Researcher: The target is a DUF2147 domain-containing protein from Bacteroidales, possibly a single domain of it.

Its sequence: MAFTALDAQNKADDIVGKWLAEQDGVSSHAEITRSSDGTYMCQLLWVEDSMTPEGEKVLDVKNPDRSLRSVPIDEVVLFSGLRFNEKKNCWDGTKIYDPTRGIRANVSCTLIDGGKTLRLRGSVLGIGETVEWTRME

The starting 71-residue minibinder: QISFFFFLKLNPKQHFEIYLFLLRLANGEEVEIDEEEMDEEELEEIELIKNAKNPYEAMKKSKAYKEYVLQ

A model of the two together, with the target as the first chain:
Amino acid sequence: MAFTALDAQNKADDIVGKWLAEQDGVSSHAEITRSSDGTYMCQLLWVEDSMTPEGEKVLDVKNPDRSLRSVPIDEVVLFSGLRFNEKKNCWDGTKIYDPTRGIRANVSCTLIDGGKTLRLRGSVLGIGETVEWTRME
Amino acid sequence: QISFFFFLKLNPKQHFEIYLFLLRLANGEEVEIDEEEMDEEELEEIELIKNAKNPYEAMKKSKAYKEYVLQ
């Protein structure tokens, strides 16, 4: 008999939406959308206090790609090519970019709290941290 | 130095843990391999370091060392 455990199984598009990320007293808004190839990408839409003291936008100055260092921090693509893994009931298979450090790490995502909270695990060689984003809309 | 965006917050302890993992690997010590959390590139680098004629040289040339230990 199929059971209520199947009600916890996500669909690939469940990750789509706008998410509030709060870290160390700073908020940002990130949007996850479905790309034409069936993978998911995440772009920052807004970052709290993303202006320098001189009134200029903070730029992605740590980006390993020198041609991208003039991109405003609130326009950075955090990841692309994230794939739904139905068997594991998670999204993984790509790296997430951290513009404050100019690094990339493996990312794996799960949904909890009935889809209202996105749990993101970022790691390098299995070492890392988990953060939670909350659904905005 | 303000960190406003931390889903990859590798604090000084985590940077040291990455360094220690790589050093133990290069020294021929047993390390934990989490195949579910490590991607193919990381697993390949681990093998290259383990099997190199000079594992410490291989470690220093690895992407993980350059990106997460040196900087």
């Amino acid at each position: 008999m199929a059971f209520t455990a199947l009600d916890a199984q996500n669909k690939a598009d469940d990750i789509v939406g706008k998410w509030l990320a709060e870290q160390d007293g700073v908020s940002s808004h990130a949007e996850i959308t479905r790309s034409s190839d069936g993978t998911y990408m995440c772009q920052l839409l807004w970052v709290e206090d993303s202006m320098t003291p001189e009134g200029e936008k903070v730029l992605d100055v740590k980006n390993p790609d020198r041609s991208l260092r003039s991109v405003p921090i609130d326009e950075v693509v955090l990841f692309s090519g994230l794939r739904f893994n139905e068997k594991k009931n998670c999204w993984d298979g790509t790296k997430i970019y951290d513009p404050t450090r100019g690094i990339r790490a493996n990312v794996s995502c799960t949904l909890i709290d009935g889809g209202k909270t996105l749990r993101l695990r970022g790691s390098v060689l299995g070492i890392g941290e988990t953060v939670e984003w909350t659904r905005m809309e | 130095q303000i960190s406003f965006f931390f889903f990859l917050k590798l604090n000084p302890k985590q940077h040291f843990e990455i360094y220690l993992f790589l050093l133990r690997l290069a020294n021929g010590e047993e390390v934990e391999i989490d195949e579910e959390e490590m991607d193919e590139e990381e697993l390949e680098e681990i093998e290259l370091i383990k099997n190199a004629k000079n594992p410490y040289e291989a470690m220093k040339k690895s992407k993980a060392y350059k990106e997460y230990v040196l900087q």

What is the site like?

Modeller: It spans strands and adjoining loops, where the target's hydrophobic Ile96, Leu125, Ile127 and Trp133 lie among its charged Lys95, Arg101, Arg121 and Glu129. All structures and binding outcomes here are computed, not measured. Mutated residues are always the binder's, and the partners they touch are the target's.

Researcher: Binder Phe6 touches Asp24, Gln14 hydrogen-bonds to Gly128, Glu37 pairs with Arg121, and Glu42 bonds to Asn106 and Leu125. Is combining Phe6→Leu, Gln14→Arg, Glu37→Gln and Glu42→Arg bad news for predicted binding?

Modeller: Yes, very bad. No reliable pose emerges. Removing acids and adding arginines may suit this partly basic surface poorly.

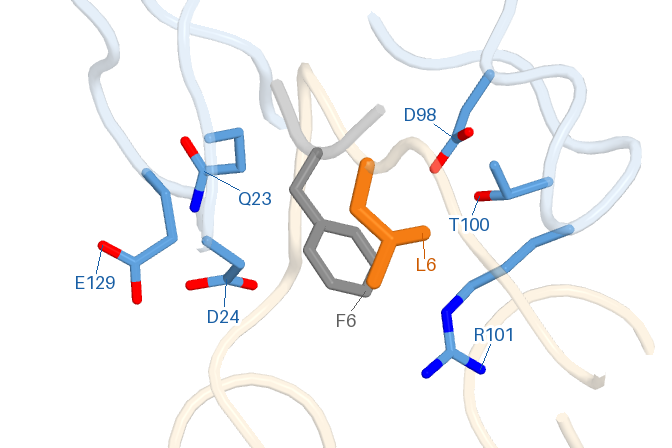
Phe6→Leu near target Asp24 and Thr100, with the old side chain gray, the new one orange and target residues blue. Dashes in these pictures mark polar contacts in a single prediction; the text follows the consensus of the predictions, so the two can differ.

Researcher: Binder Glu37 and Asp39 form salt bridges with Arg121 and Lys95. Do Glu37→Gln and Asp39→Thr improve predicted binding?

Modeller: No, they make it worse. Gln37 hydrogen-bonds to Arg121 and Thr39 touches Asn106, but neutral residues cannot supply the charge pairing, which probably explains the loss.

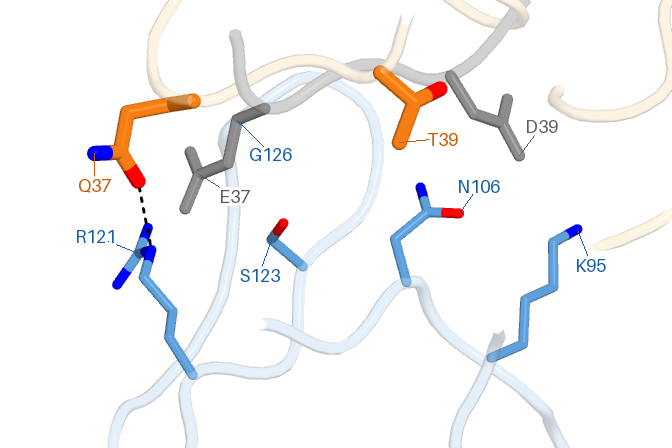
Glu37→Gln and Asp39→Thr with target Lys95, Asn106 and Arg121.

Researcher: Binder Leu10's backbone bonds to Arg101, Phe21 and Ile46 rest against Leu125, and Glu67 grazes Ile103. What affinity change is expected from Leu10→Met, Phe21→Gln, Ile46→Gln and Glu67→Asp?

Modeller: A large decrease, with no dependable placement. Polar glutamines are probably poor cover for the target's hydrophobic Leu125.

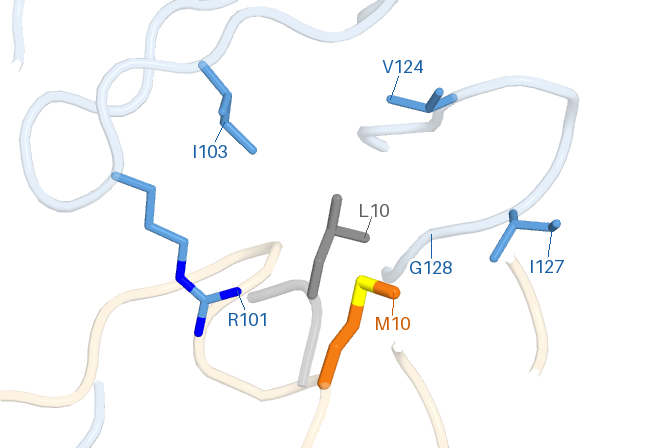
Leu10→Met, laid onto the earlier pose, with target Arg101 and Ile103.

Researcher: Binder Phe7 contacts Leu78, Ile96, Val131 and Trp133, Lys9 pairs with Asp24, Asn11 brushes Arg101, and Gln14 meets Ile127 and Gly128. Are Phe7→Ala, Lys9→Arg, Asn11→Ser and Gln14→Thr bad news for modelled binding?

Modeller: No, good news, and this becomes the running best. Ala7's backbone hydrogen-bonds to Trp133, while Ser11 and Thr14 both bond to Glu129. These bonds may outweigh the lost salt bridge and Arg9's closeness to positive Arg101, though no mutation can be credited alone.

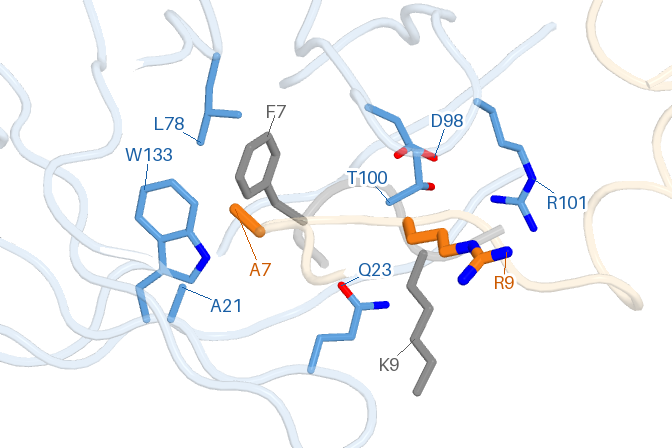
Phe7→Ala and Lys9→Arg with target Leu78, Arg101 and Trp133, the old binder laid onto the new pose.

Researcher: Binder Leu8 now sits against Ile96, Leu120, Gly122 and Val131, and Glu41 pairs with Lys95. Do Leu8→Pro and Glu41→Lys improve predicted binding?

Modeller: No, they make it much worse. Pro8 keeps those neighbours, but Lys41 loses the salt bridge. The charge reversal, or proline's constraint on the loop, could be responsible.

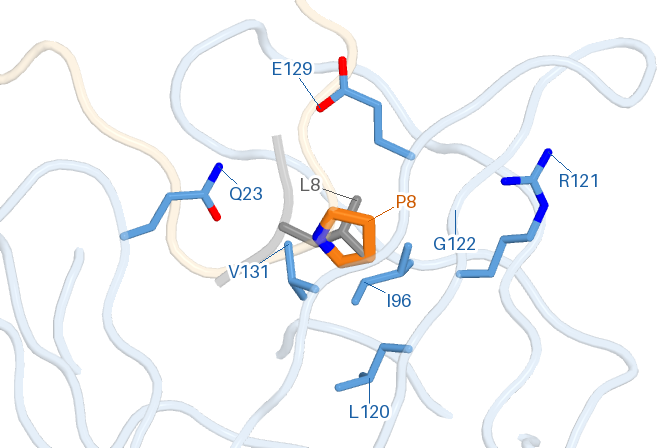
Leu8→Pro with target Ile96, Leu120 and Val131.

Researcher: Binder Arg9 lies against Arg101, and Glu42 hydrogen-bonds to Asn106 and Leu125's backbone. What is the expected affinity change for Arg9→Tyr with Glu42→Met?

Modeller: A large decrease. Tyr9 gains a hydrogen bond to Arg101, but Met42 merely leans on Val124 and Leu125. Losing the glutamate's hydrogen bonds is a plausible cause.

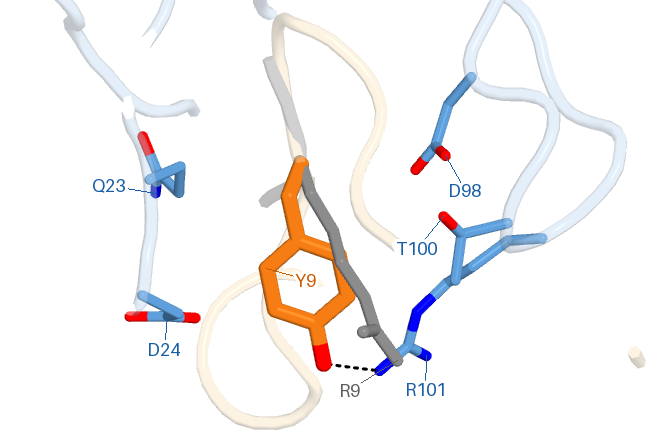
Arg9→Tyr with target Thr100 and Arg101.

Researcher: Binder Arg9 touches Arg101, Ser11 bonds to Glu129, Phe21 covers Leu125 and Ile127, and Lys66 has no lasting partner. Are Arg9→His, Ser11→Phe, Phe21→Lys and Lys66→Arg bad news for predicted binding?

Modeller: Yes, very bad. The pose shifts, Phe11 loses the Glu129 bonds, and His9 makes only glancing contact. Lys21 bonds to Leu125's backbone, probably a poor substitute for an aromatic covering.

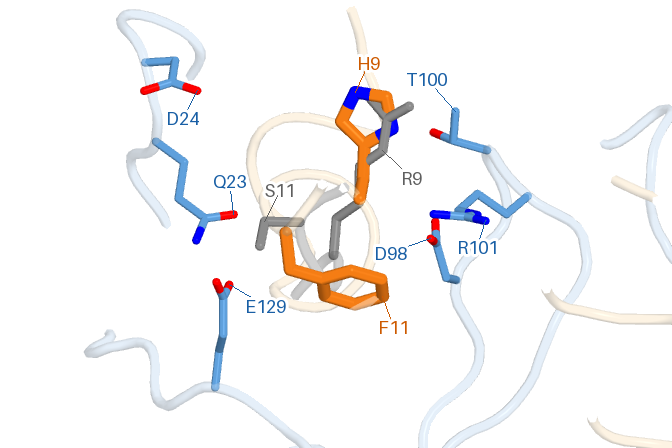
Ser11→Phe and Arg9→His with target Arg101 and Glu129.

Researcher: Binder Ile2 touches Val58, and Ala7 meets Leu78 and Trp133. Do Ile2→Leu and Ala7→Phe improve computed binding?

Modeller: No, they weaken it. Leu2 disengages, and Phe7 keeps both neighbours but loses the backbone bond to Trp133. The ring may hold the main chain too far away.

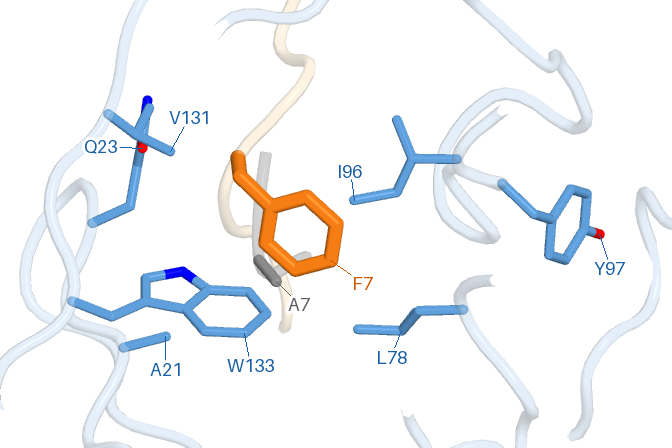
Ala7→Phe with target Leu78 and Trp133.

Researcher: Binder Ala7 bonds to Trp133, and Ser11 to Glu129. What affinity change is expected from Ala7→Gln and Ser11→Asn?

Modeller: A decrease. Gln7 still touches Trp133 and Asn11's side chain bonds to Glu129, but both positions lose their backbone bonds. Smaller residues may let this loop lie closer.

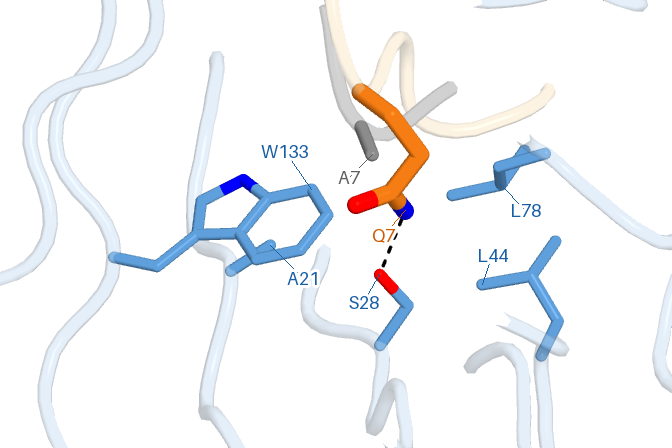
Ala7→Gln with target Leu78 and Trp133.

Researcher: Binder Phe5 contacts Ser28, Leu44 and Val47, Ile18 meets Val124 and Ile127, Glu37 bonds to Arg121 and Ser123, and Glu41 pairs with Lys95. Are Phe5→Leu, Ile18→Leu, Glu37→Asp and Glu41→Leu bad news for predicted binding?

Modeller: Yes, by a wide margin. Leu18 adds Leu125, but Leu5 retains only Ser28, Asp37 keeps its salt bridge without reaching Ser123, and Leu41 leaves Lys95. Shorter reach and a lost charge may both contribute.

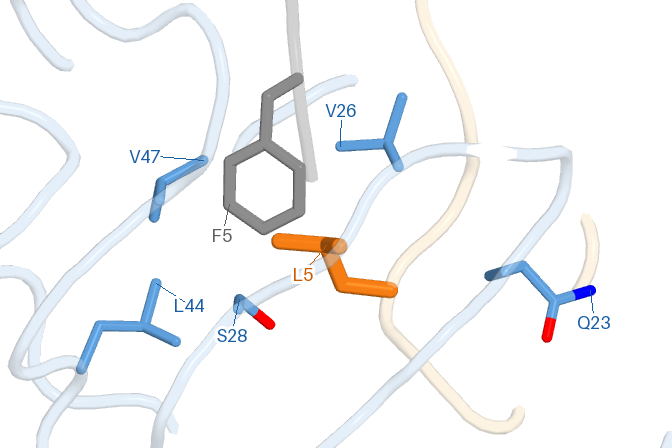
Phe5→Leu with target Ser28, Leu44 and Val47, the old binder laid onto the new pose.

Researcher: Binder Phe4 touches Thr100, Leu8 reaches Ile96 and Val131, Asp39 bonds to Lys95 and Asn106, and Gln71 skims Arg101 and Ile103. Do Phe4→Gln, Leu8→Ile, Asp39→Gly and Gln71→Gly improve modelled binding?

Modeller: No, it worsens. Gln4 and both glycines make little or no contact, and Ile8 misses Val131. The loss may be spread across these positions.

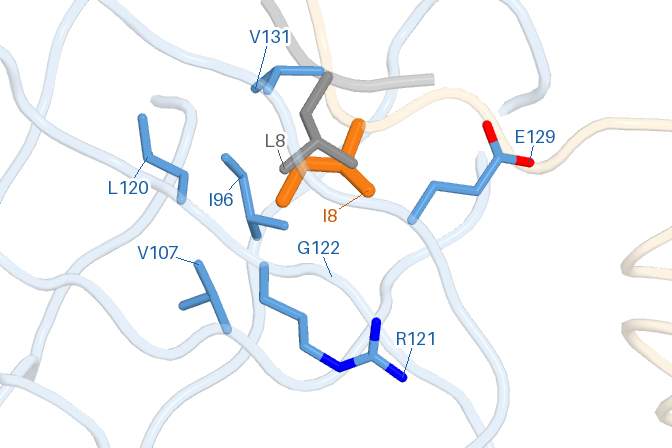
Leu8→Ile with target Ile96, Gly122 and Val131.

Researcher: Binder Ser3 grazes Asp49, Arg9 touches Arg101, Thr14 bonds to Glu129, and Glu17 brushes Ile127. What is the expected affinity change for Ser3→Asp, Arg9→His, Thr14→Arg and Glu17→Arg?

Modeller: A large decrease, although Arg14 forms a salt bridge with Glu129 and Arg17 rests on Ile127. Binder Phe5 loses Leu44 and Val47, but the contacts don't clearly explain so large a drop.

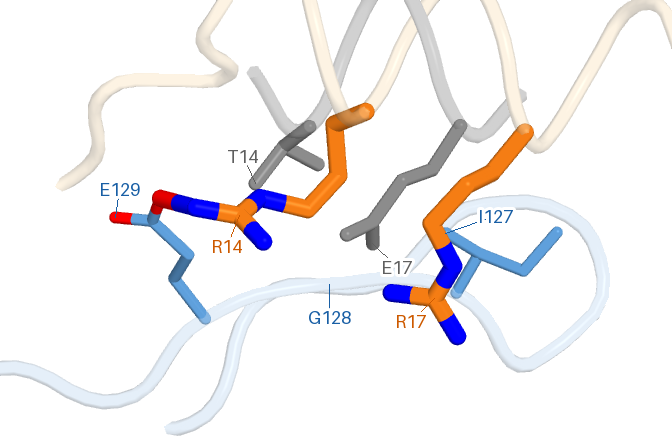
Thr14→Arg and Glu17→Arg with target Ile127, Gly128 and Glu129.

Researcher: Binder Phe6 touches Gln23, and Leu8 lies among Ile96, Leu120, Gly122 and Val131. Are Phe6→Pro and Leu8→Phe bad news for predicted binding?

Modeller: No, good news, and both join the running best. Pro6 only grazes Ser28, Phe8 exchanges Leu120 for Asp98, and binder Leu10 gains a backbone bond to Asp98. The ring may fill the space over Gly122, which has no side chain, while proline may steady the loop.

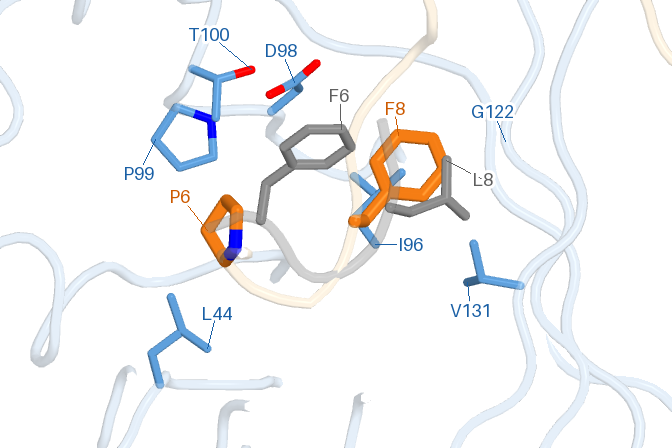
Leu8→Phe and Phe6→Pro with target Ile96, Asp98, Pro99 and Gly122.

Researcher: Binder Phe4 skims Val26 and Thr100, Ser11 bonds to Glu129, Glu37 pairs with Arg121, and Lys63 sits near Lys95. Do Phe4→Lys, Ser11→Tyr, Glu37→Gly and Lys63→Glu improve predicted binding?

Modeller: No, they make it worse. Lys4 and Tyr11 reach Asp24, and Tyr11 keeps the backbone bond to Glu129. That apparently cannot offset losing the serine's side-chain bond and the Arg121 salt bridge.

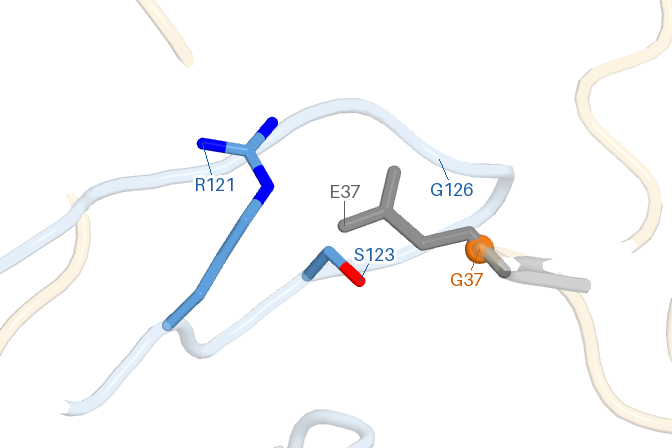
Glu37→Gly with target Arg121, Ser123 and Gly126.

Researcher: Binder Ile2 and Ser3 currently have no stable partners. What affinity change is expected from Ile2→Leu and Ser3→His?

Modeller: None to speak of, so the running best stays. Leu2 reaches Ile73, Pro99 and Thr100, and His3 brushes Thr100. Contacts so near a possibly mobile terminus may be worth little.

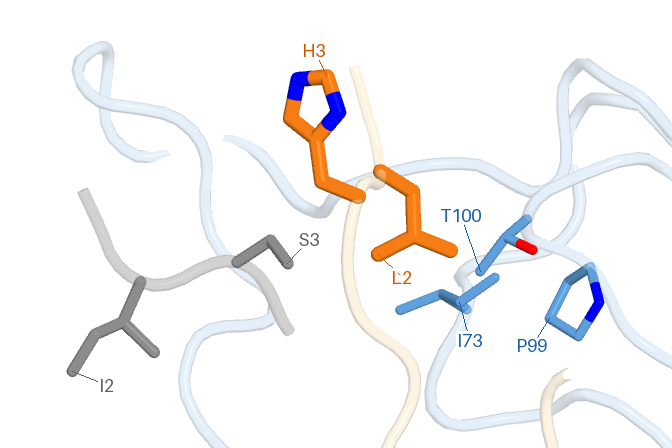
Ile2→Leu and Ser3→His with target Ile73, Pro99 and Thr100, the old binder laid onto the new pose.

Researcher: Binder Phe8 contacts Ile96, Asp98, Gly122 and Val131, while Thr14 bonds to Glu129. Are Phe8→Leu and Thr14→Pro bad news for computed binding?

Modeller: Yes, very bad. Both new residues scarcely reach the target, and binder Ser11 loses its backbone bond to Glu129. Leucine sat well there earlier, so proline, which lacks the hydroxyl and can distort a helix, may share the blame.

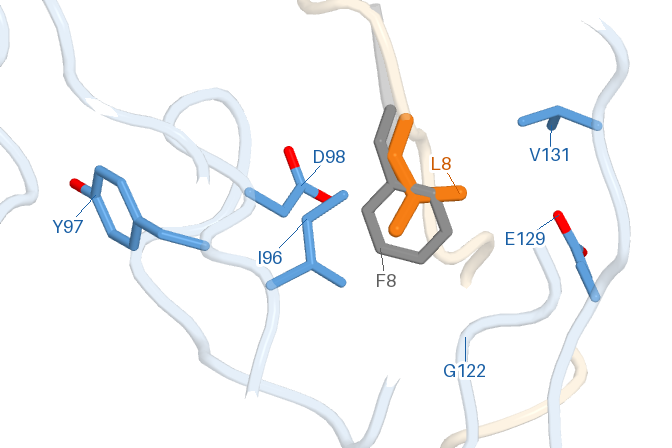
Phe8→Leu with target Ile96, Asp98 and Val131.

Researcher: Binder Phe8 has those same partners, Ser11 and Thr14 hold Glu129, and Met38 touches Leu125. Do Phe8→Leu, Ser11→Phe, Thr14→Lys and Met38→Glu improve predicted binding?

Modeller: No, it becomes far worse, and the pose is too uncertain to read. Removing the hydroxyls facing target Glu129 while reducing hydrophobic contact is a plausible cause.

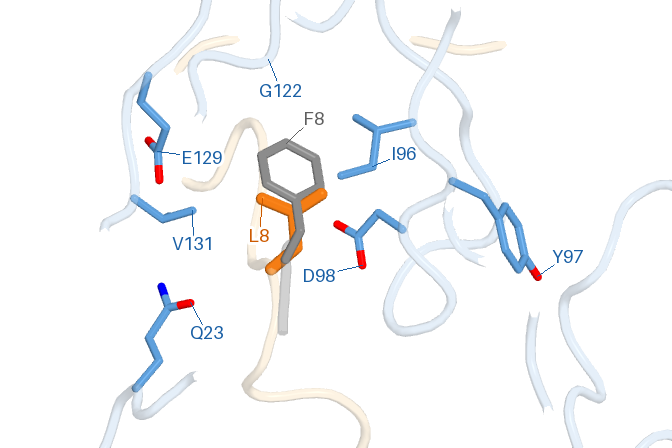
Phe8→Leu with target Ile96, Gly122 and Glu129.

Researcher: Binder His15 hydrogen-bonds to Arg101, Asp39 bonds to Lys95 and Asn106, and Ser3 and Asp34 lack steady partners. What is the expected affinity change for Ser3→His, His15→Leu, Asp34→Asn and Asp39→Pro?

Modeller: An increase, making this the running best. Leu15 rests against Arg101 and Pro39 against Asn106, while His3 and Asn34 make little or no contact. Binder Phe8 gains Ala105, and Leu10 a backbone bond to Arg101. Better seating may compensate for the lost polar bonds, but the cause isn't isolated.

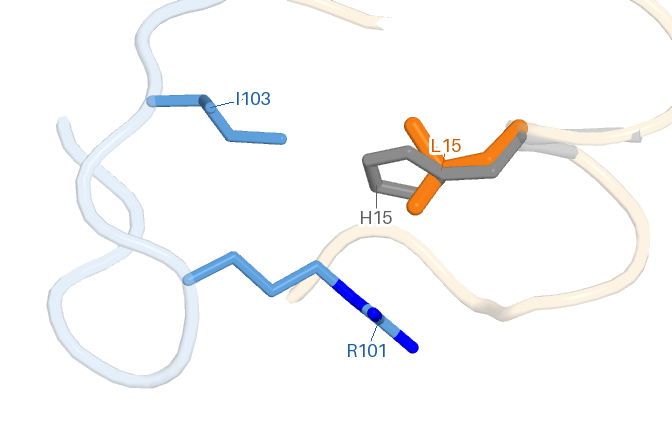
His15→Leu with target Arg101 and Ile103.

Researcher: Binder Ala7's backbone bonds to Ser28 and Trp133, and Met38 touches Leu125. Are Ala7→Tyr and Met38→Glu bad news for predicted binding?

Modeller: Yes. Tyr7 keeps the Trp133 bond and adds Leu44, Leu78 and Pro99, but loses Ser28, while binder Phe4 loses Val47, Val58 and Ile73. Glu38 trades Leu125 for a bond to Gly126's backbone. Crowding in the loop or reduced cover for Leu125 could explain it.

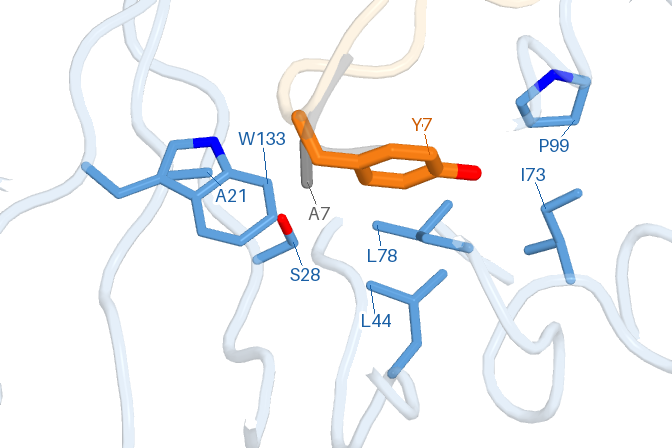
Ala7→Tyr with target Leu44, Leu78, Pro99 and Trp133.

Researcher: Which design is best overall?

Modeller: The one carrying Ser3→His, Phe6→Pro, Phe7→Ala, Leu8→Phe, Lys9→Arg, Asn11→Ser, Gln14→Thr, His15→Leu, Asp34→Asn and Asp39→Pro. It is predicted to bind far better than the start, with a confidently modelled interface.

Its sequence: QIHFFPAFRLSPKTLFEIYLFLLRLANGEEVEINEEEMPEEELEEIELIKNAKNPYEAMKKSKAYKEYVLQ

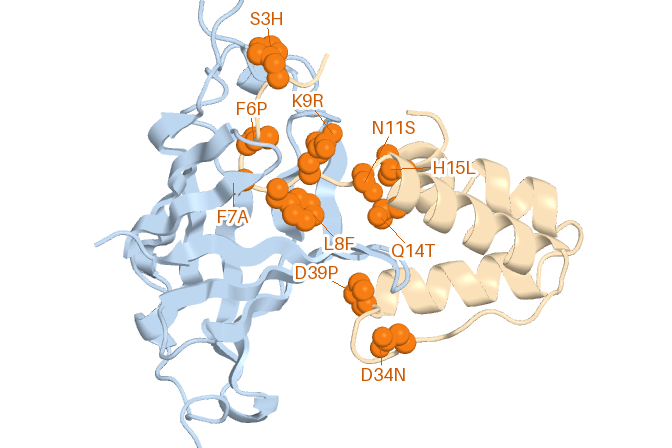
The whole final complex, target pale blue and binder pale orange, with side chains that differ from the start as orange spheres.

Researcher: What does this target want from a binder?

Modeller: Since mutations came in groups, individual preferences are inferences. The predictions favor a binder loop lying close enough for backbone hydrogen bonds, with small Ala7 beside target Trp133 and aromatic Phe8 over Ile96 and Gly122, supported by binder Phe4 and Phe5. They favor short hydroxyl side chains at binder positions 11 and 14, facing Glu129.

They also favor hydrophobic residues at binder positions 18, 21, 22, 38 and 46 around target Val124, Leu125 and Ile127. Glutamate suits position 37, opposite Arg121, and position 42, which bonds to Asn106 and Leu125's backbone, whereas the acid at 39 appears replaceable. They disfavor variants that enlarge 7 or 11, put proline at 8 or 14, replace either of those glutamates, or make the covering of target Leu125 polar.